# Designing a minibinder against a Vibrio signal-transduction protein

Our target was a predicted signal-transduction protein from Vibrio containing cAMP-binding and CBS domains, or possibly one domain of it.

Target sequence: MVLEKTGENKKTLDIKKYAINLIIDLARIYGLAVECDSSNTEERFTRANERGMLSEDAYKNILNTYQYILMFRQHHQLEALKKGEEPDNHINPDSFGSFERGNLKDAFRIISSLQEAAKVRFAGRM

Starting binder: MIIEELRRQINGDPEKAAQFLQKLLVAVERYGAKDSNMRRVIKVVKRYENDSNSDDDEDAFEEIDDIASEDKDLQKLVMKIIEAL

In silico complex, binder last:
Amino acid sequence: MVLEKTGENKKTLDIKKYAINLIIDLARIYGLAVECDSSNTEERFTRANERGMLSEDAYKNILNTYQYILMFRQHHQLEALKKGEEPDNHINPDSFGSFERGNLKDAFRIISSLQEAAKVRFAGRM
Amino acid sequence: MIIEELRRQINGDPEKAAQFLQKLLVAVERYGAKDSNMRRVIKVVKRYENDSNSDDDEDAFEEIDDIASEDKDLQKLVMKIIEAL
Repeated sequence: MVLEKTGENKKTLDIKKYAINLIIDLARIYGLAVECDSSNTEERFTRANERGMLSEDAYKNILNTYQYILMFRQHHQLEALKKGEEPDNHINPDSFGSFERGNLKDAFRIISSLQEAAKVRFAGRM
Repeated sequence: MIIEELRRQINGDPEKAAQFLQKLLVAVERYGAKDSNMRRVIKVVKRYENDSNSDDDEDAFEEIDDIASEDKDLQKLVMKIIEAL
């Protein structure tokens, strides 16, 4: 889990930079590889699975992870807005319990696993 | 323009569109009783909250943009939500 080291976001997790954007980038790589006509993240993964570039397990894992991360961020931002605070992508790890912390660690592991798989599959093409 | 940035950030993703509308509803409900434009936004969001598809989302975005074009405080609020997408 990567936390900010300086600034007013110190000791927070940037969930867009370290999760959402990484998943979107993976979707672009796989979508390009299978010549997907859509820029939609979920359609890119779906097409990659249909065309044999992404295994069924990897496909289910990355989609579930993406949906979980989007809903996790949504909850955080809705709570901020209810208090009249600005929404952002920086989440304080102290604001959630061990269950959510475990889910986030699993999400990061799934993202990292697909990043490693992409490096192996697309090595020498990049 | 709000509408151009909104289209770019959501990029036709219905889940992101639904999340934007939900965040906007929560934000404006804090001020709705005092502000006629905030009440108009509430009506727009509630009209579309159960019919989310790309055509309905675009209609909602256009109505929100029209209302916000008249109201700089609303513009600032909407842009803060868009920037956090």

Every structure and binding effect you will meet here was computed, not measured.

## Step 1: Q9S/I81V

Carrying Q9S/I81V, the binder was predicted to form a far weaker interaction than the starting design. Its Gln9, in helix 1, had only grazed the target's Lys16, and its Ile81, in helix 5, had only grazed the target's Pro87. With both shortened, the binder could not be placed reliably. Such light contacts hardly explain that, though either residue may have supported the binder's own fold.

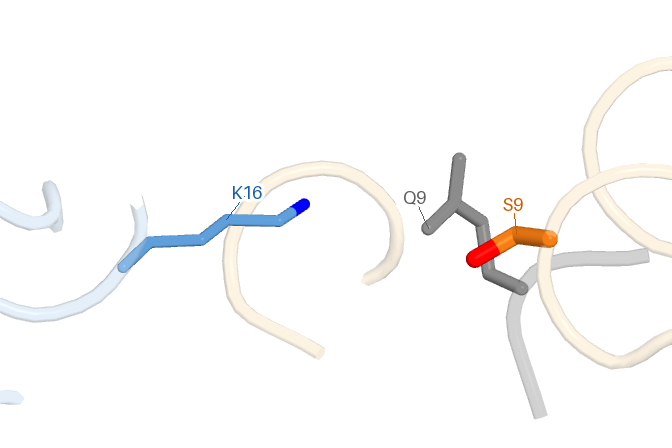
Q9S near the target's Lys16, with the old side chain in gray, the new one in orange and target residues in blue. The close-ups each come from a single predicted structure, whose polar contacts are dashed; the text follows the consensus of the predictions, so the two can differ.

## Step 2: Q19F/Q22R

When Q19F/Q22R was introduced into the starting design, predicted binding declined steeply. Both glutamines sat in the binder's helix 2. Gln19 had hydrogen-bonded to the backbone of the target's Leu70 and, through its own backbone, to the target's Gln74, while resting against both. Gln22 had bonded to that same Gln74 and leaned on the target's Leu78. The variant found no convincing position, and we could not apportion the blame from this pair.

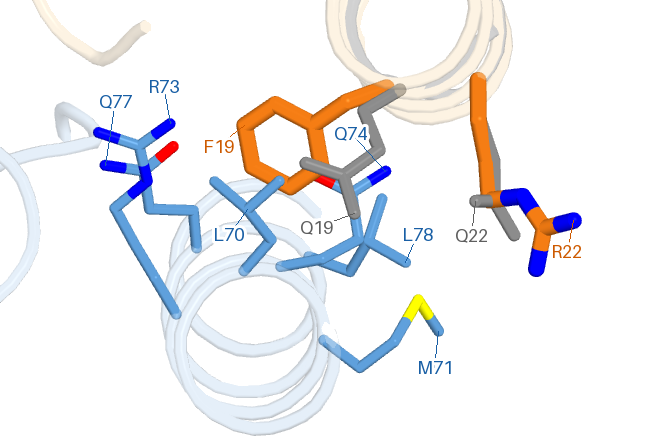
Q19F/Q22R laid onto the earlier design's pose, with target residues including Leu70, Gln74 and Leu78.

## Step 3: Q22R

On its own, Q22R appeared in the predictions to compromise binding severely. The binder's Gln22 contacts with the target's Gln74 and Leu78 gave way to an uncertain complex. Glutamine can both donate and accept hydrogen bonds, whereas arginine is a longer, charged donor, so it probably fitted this spot poorly. Notice that this change could have accounted for step 2 by itself.

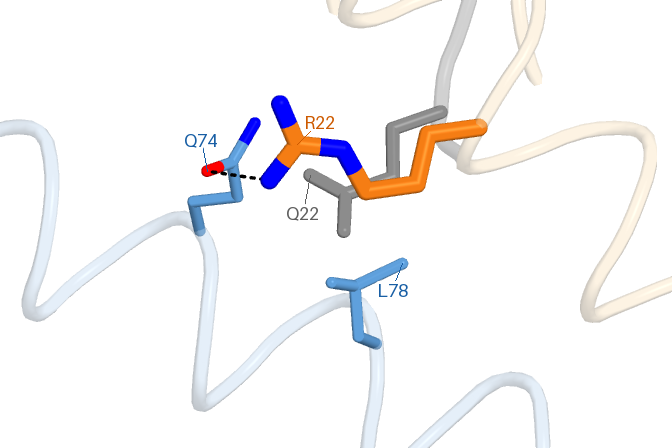
Q22R beside the target's Gln74 and Leu78.

## Step 4: A84T

Following A84T, the binder was expected to hold the target less tightly than the starting design. Its Ala84, in helix 5, had nestled against the target's Pro87 and made backbone hydrogen bonds to the target's Gln77 and Asn89. Threonine kept the proline contact but lost those bonds.

The effects spread. The binder's Ile81 now met the target's Leu81, but its Gln19 stopped packing against the target's Leu70, and its Lys23 lost a hydrogen bond to the target's Gln74. A side chain bulkier than alanine may have nudged the whole binder out of register.

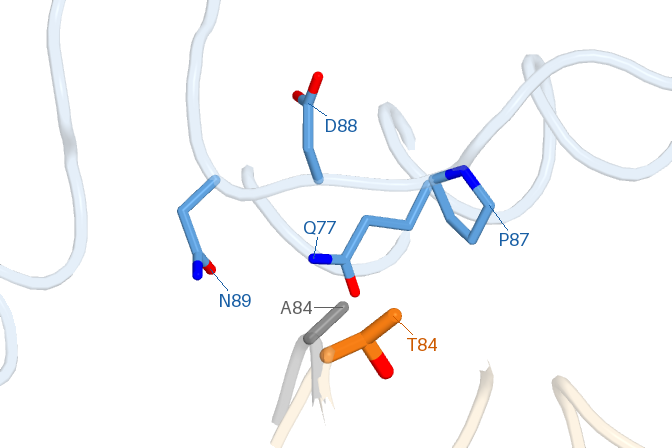
A84T among the target's Gln77, Pro87, Asp88 and Asn89.

## Step 5: E15R/K80Y

Given E15R/K80Y, the variant was expected to fall far short of the starting design in binding. The binder's Glu15, in helix 2, had merely brushed the target's Leu70 and Met71. Its Lys80, in helix 5, had lain against the target's Glu86 and formed a salt bridge with it. No dependable arrangement emerged. Tyrosine cannot supply that charge pairing, which made it a suspect, but the charge reversal at position 15 came along too.

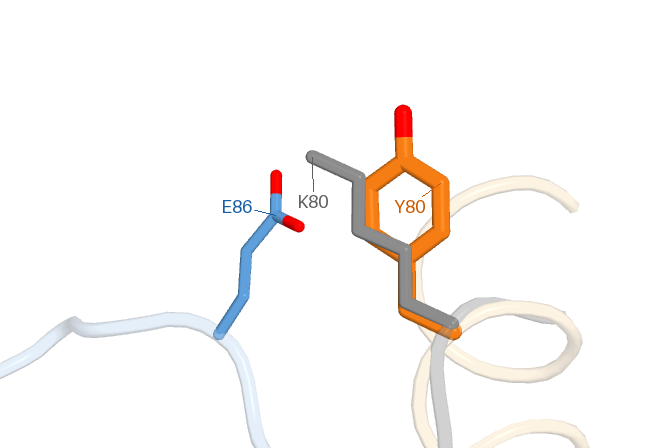
K80Y laid onto the earlier design's pose, next to the target's Glu86.

## Step 6: K23Q

Carrying K23Q, the binder formed a predicted interaction stronger than that of the starting design. Its Lys23, in helix 2, had hydrogen-bonded to the target's Gln74 and Gln77 and packed against them and the target's Leu78 and Leu81. Glutamine preserved all of this except the packing against Gln77.

So the contacts alone did not explain the gain. One reading is that a neutral amide kept the hydrogen bonds without the cost of burying a charge beside leucines. We carried K23Q forward as the best design so far.

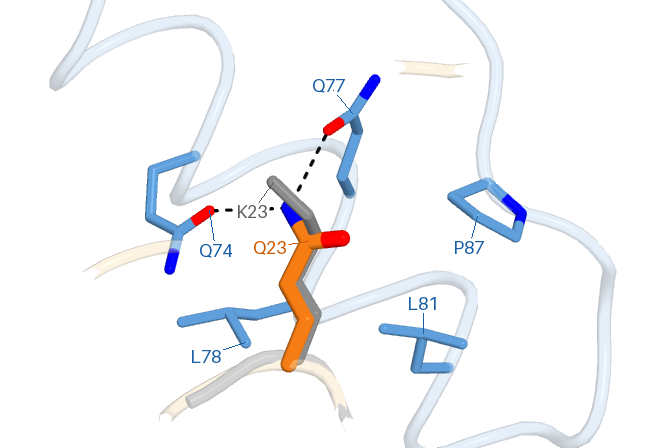
K23Q with the target's Gln74, Gln77, Leu78, Leu81 and Pro87.

## Step 7: R30A/K80A

When R30A/K80A was introduced into the best design so far, modelled binding fell sharply. The binder's Arg30, in helix 2, had reached the backbone of the target's Lys82 with a hydrogen bond and lain along the target's Lys83 and Gly84. The binder's Lys80 had paired with the target's Glu86. Alanines have neither the reach nor the charge for those jobs, and the binder's placement became doubtful. Either loss might have been enough.

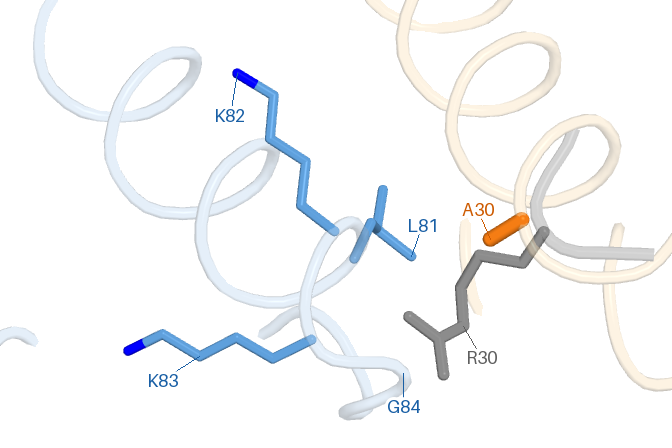
R30A laid onto the earlier design's pose, near the target's Leu81, Lys82, Lys83 and Gly84.

## Step 8: K80Y

By the calculations, K80Y alone appeared to do great harm to binding. Here we had the binder's position 80 in isolation: with tyrosine replacing the lysine that had paired with the target's Glu86, there was no trustworthy complex. The target's Glu86 and Asp88 make this loop acidic, so a flexible, positive side chain plausibly suited it better than a neutral ring.

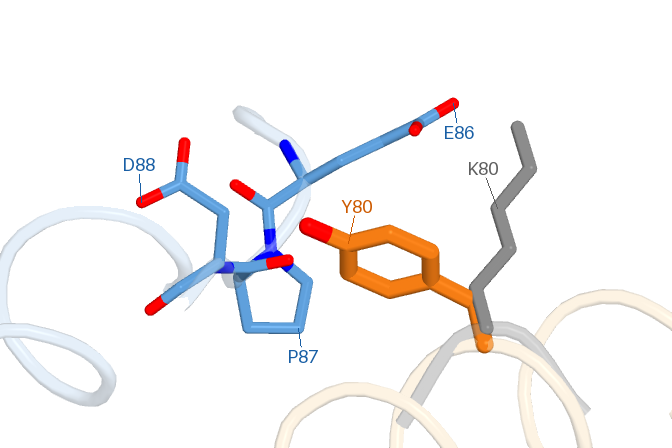
K80Y laid onto the earlier design's pose, by the target's Glu86, Pro87 and Asp88.

## Step 9: A27I

Following A27I, the binder was predicted to bind much less tightly than the best design so far. Its Ala27, in helix 2, had made only glancing contact with the target's Leu81. You might expect isoleucine to pack well against a leucine, yet the variant had no well-defined position. Perhaps there was no room for a branched side chain, either against the target or within the binder.

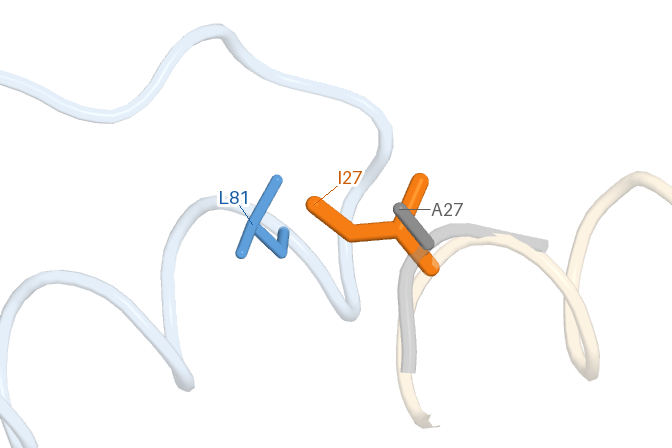
A27I laid onto the earlier design's pose, near the target's Leu81.

## Step 10: E15D/Q19L

Given E15D/Q19L, the variant was expected to bind far more weakly than the best design so far. By now the binder's Glu15 rested on the target's Leu70, and its Gln19 still bonded to that leucine's backbone and to the target's Gln74. Aspartate shortened one side chain, and leucine removed the other's amide. Either could explain why the docking became unreliable.

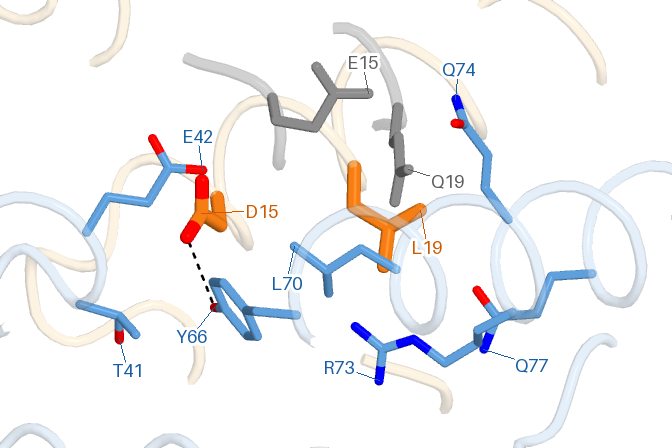
E15D/Q19L with target residues including Tyr66, Leu70, Arg73 and Gln74.

## Step 11: D13M

Carrying D13M, the binder made a much weaker predicted interaction than the best design so far. Its Asp13, in the loop before helix 2, had hydrogen-bonded to the target's Tyr66. With methionine, no binding mode stood out. A carboxylate is a good partner for a tyrosine hydroxyl and methionine a poor one, so that bond probably mattered, although aspartate may also have steadied the loop.

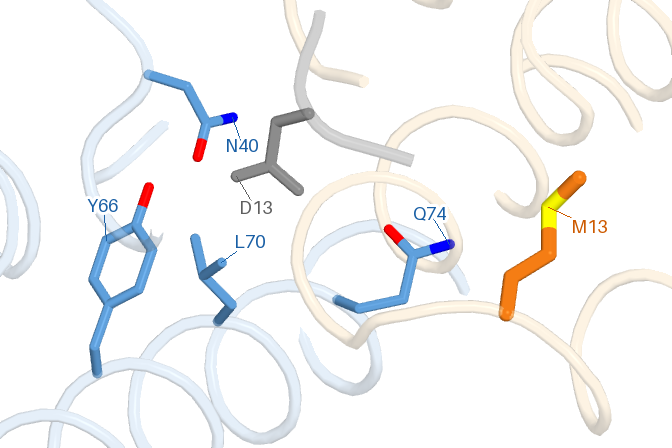
D13M laid onto the earlier design's pose, with the target's Asn40, Tyr66, Leu70 and Gln74.

## Step 12: Q19Y/Q23H

When Q19Y/Q23H was introduced into the best design so far, computed binding dropped heavily. The binder's Gln19 had bonded to the target's Leu70 and Gln74, and its Gln23 to the target's Gln74 and Gln77. The new side chains could also form hydrogen bonds, but the complex was left unresolved. Rigid rings may have missed the geometry that flexible amides reached, though neither change was tested alone.

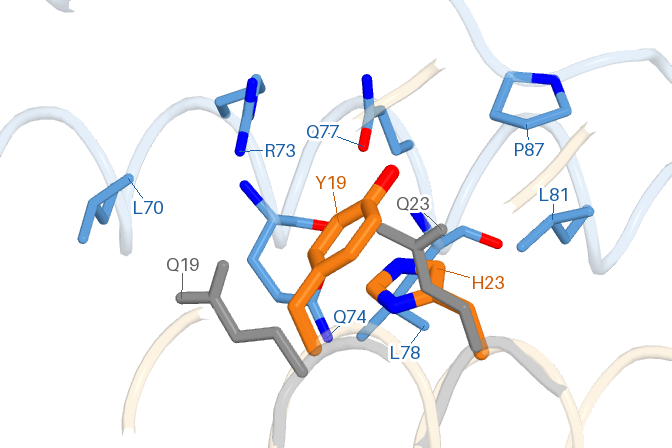
Q19Y/Q23H laid onto the earlier design's pose, with target residues including Leu70, Gln74, Gln77 and Leu78.

## Step 13: Q22Y/L85Y

In the modelling, Q22Y/L85Y appeared to undermine binding badly. The binder's Gln22 had engaged the target's Gln74 and Leu78, while its terminal Leu85 had made a backbone hydrogen bond to the target's Lys16. The variant could not be docked with any certainty. Another large replacement at position 22 fitted the idea of limited room there, but the terminal tyrosine could have contributed.

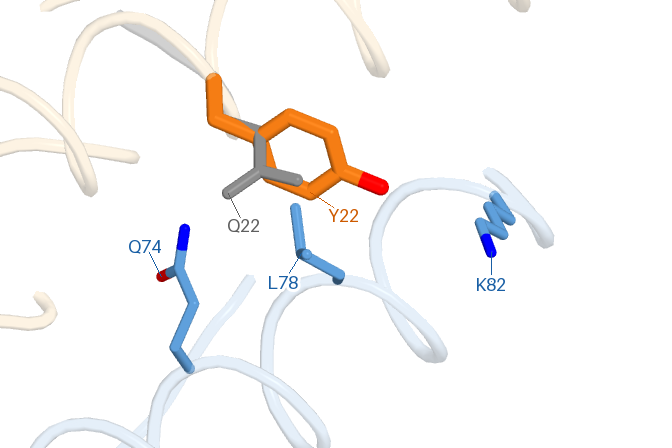
Q22Y laid onto the earlier design's pose, near the target's Gln74, Leu78 and Lys82.

## Step 14: K80R/A84Y

Following K80R/A84Y, the binder was expected to grip far less tightly than the best design so far. Its Lys80 had paired with the target's Glu86. Its Ala84 had touched the target's Pro87, with backbone bonds to the target's Arg73, Gln77 and Asn89. No credible placement remained. Since arginine kept the charge, and even threonine had been unfavorable at position 84, crowding by tyrosine seemed the likelier cause, without clearing arginine.

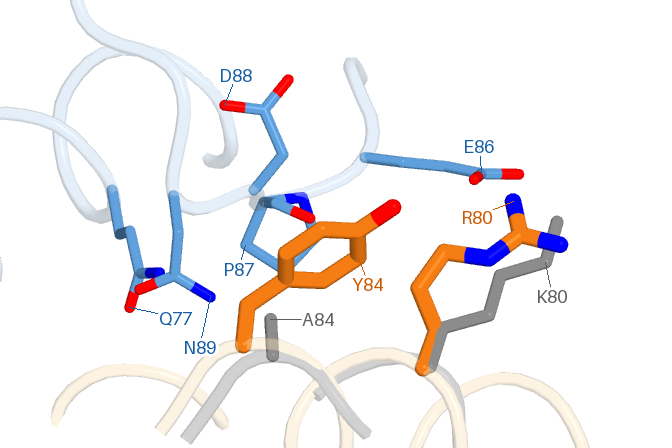
K80R/A84Y laid onto the earlier design's pose, with target residues including Gln77, Glu86, Pro87 and Asn89.

## Step 15: A27S/K80S

Given A27S/K80S, the variant was expected to trail the best design so far by a wide margin in binding. The binder's Ala27 had skimmed the target's Leu81, and its Lys80 had supplied the salt bridge to the target's Glu86. With serines, its position was again unclear. Losing the charge pair would fit step 8, but we could not separate that from adding a hydroxyl near the leucine.

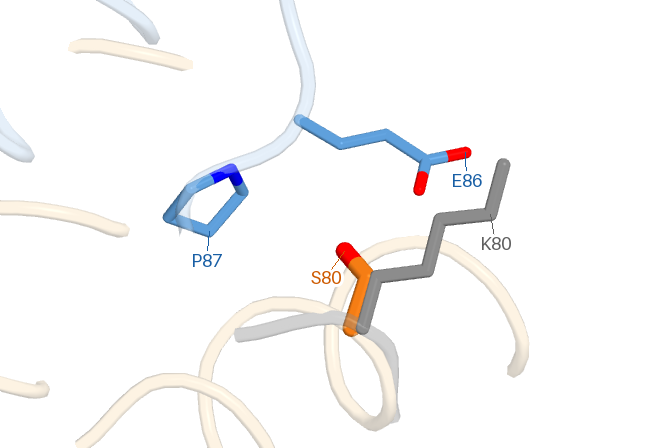
K80S laid onto the earlier design's pose, beside the target's Glu86 and Pro87.

## Step 16: Y31R/L85F

Carrying Y31R/L85F, the binder formed a stronger predicted interaction than the best design so far. Its position 31, in helix 2, had no lasting target contact as either tyrosine or arginine. At its terminus, Phe85 kept the backbone hydrogen bond to the target's Lys16 and added one to the target's Arg73, which the binder's Ala84 no longer engaged.

Because that bond used the backbone, the ring may have helped by repositioning the chain end. Arg31 could also have acted indirectly, so neither change earned the credit alone. We kept both.

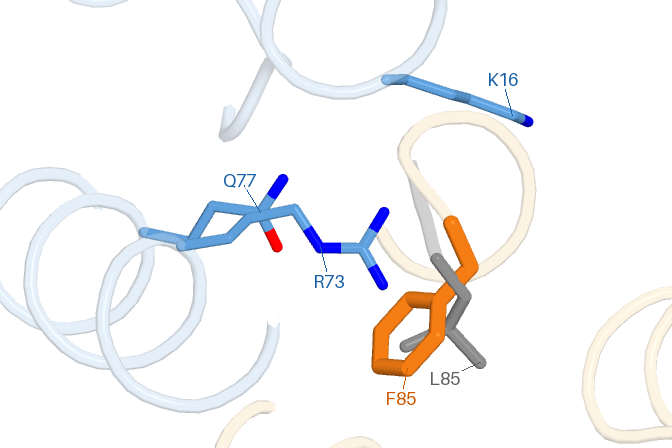
L85F with the target's Lys16, Arg73 and Gln77.

## K23Q/Y31R/L85F together

The best design overall combined K23Q/Y31R/L85F. It was predicted to bind far better than the starting design, with a confidently modelled interface.

Final binder: MIIEELRRQINGDPEKAAQFLQQLLVAVERRGAKDSNMRRVIKVVKRYENDSNSDDDEDAFEEIDDIASEDKDLQKLVMKIIEAF

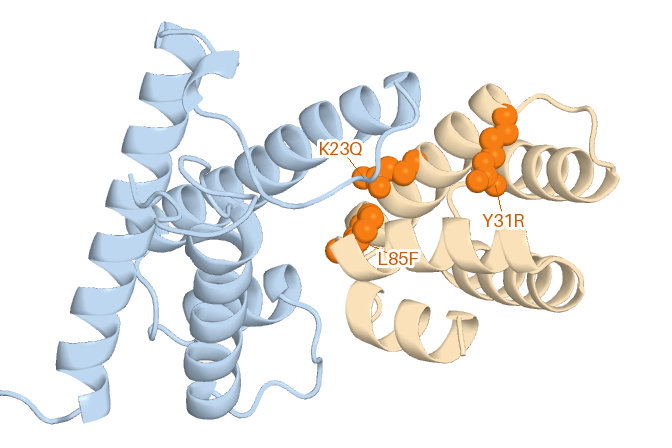
The whole final complex, with the target in pale blue, the binder in pale orange and the side chains that differ from the start as orange spheres.

## What this target wants from a binder

The predictions favored neutral amides along the target helix running from Leu70 to Lys82. The binder's Gln19, Gln22 and Gln23 all hydrogen-bonded to the target's Gln74 while packing against nearby leucines. The evidence was clearest at position 22, where glutamine beat arginine, and at 23, where it beat lysine. Farther along, the binder's Val26, never varied, covered the target's Leu78, Leu81 and Lys82, and its long Arg30 reached the backbone of the target's Lys82 and Lys83.

Around that center, the predictions favored polar anchors: the binder's Asp13 for the target's Tyr66, and its Lys80 for the target's Glu86. Its Asn11, also never varied, bonded to the target's Ser39. They favored small alanines at binder positions 27 and 84, with the backbone of 84 bonded to the target's Gln77 and Asn89. Phenylalanine at binder position 85, with its backbone bonded to the target's Lys16 and Arg73, was favored in company with Arg31.

As for what to avoid, the predictions argued against adding bulk at binder positions 22, 27 or 84, and against giving up the charged partners at 13 and 80. Every variant that replaced the binder's Gln19 also fared poorly, though always alongside another change.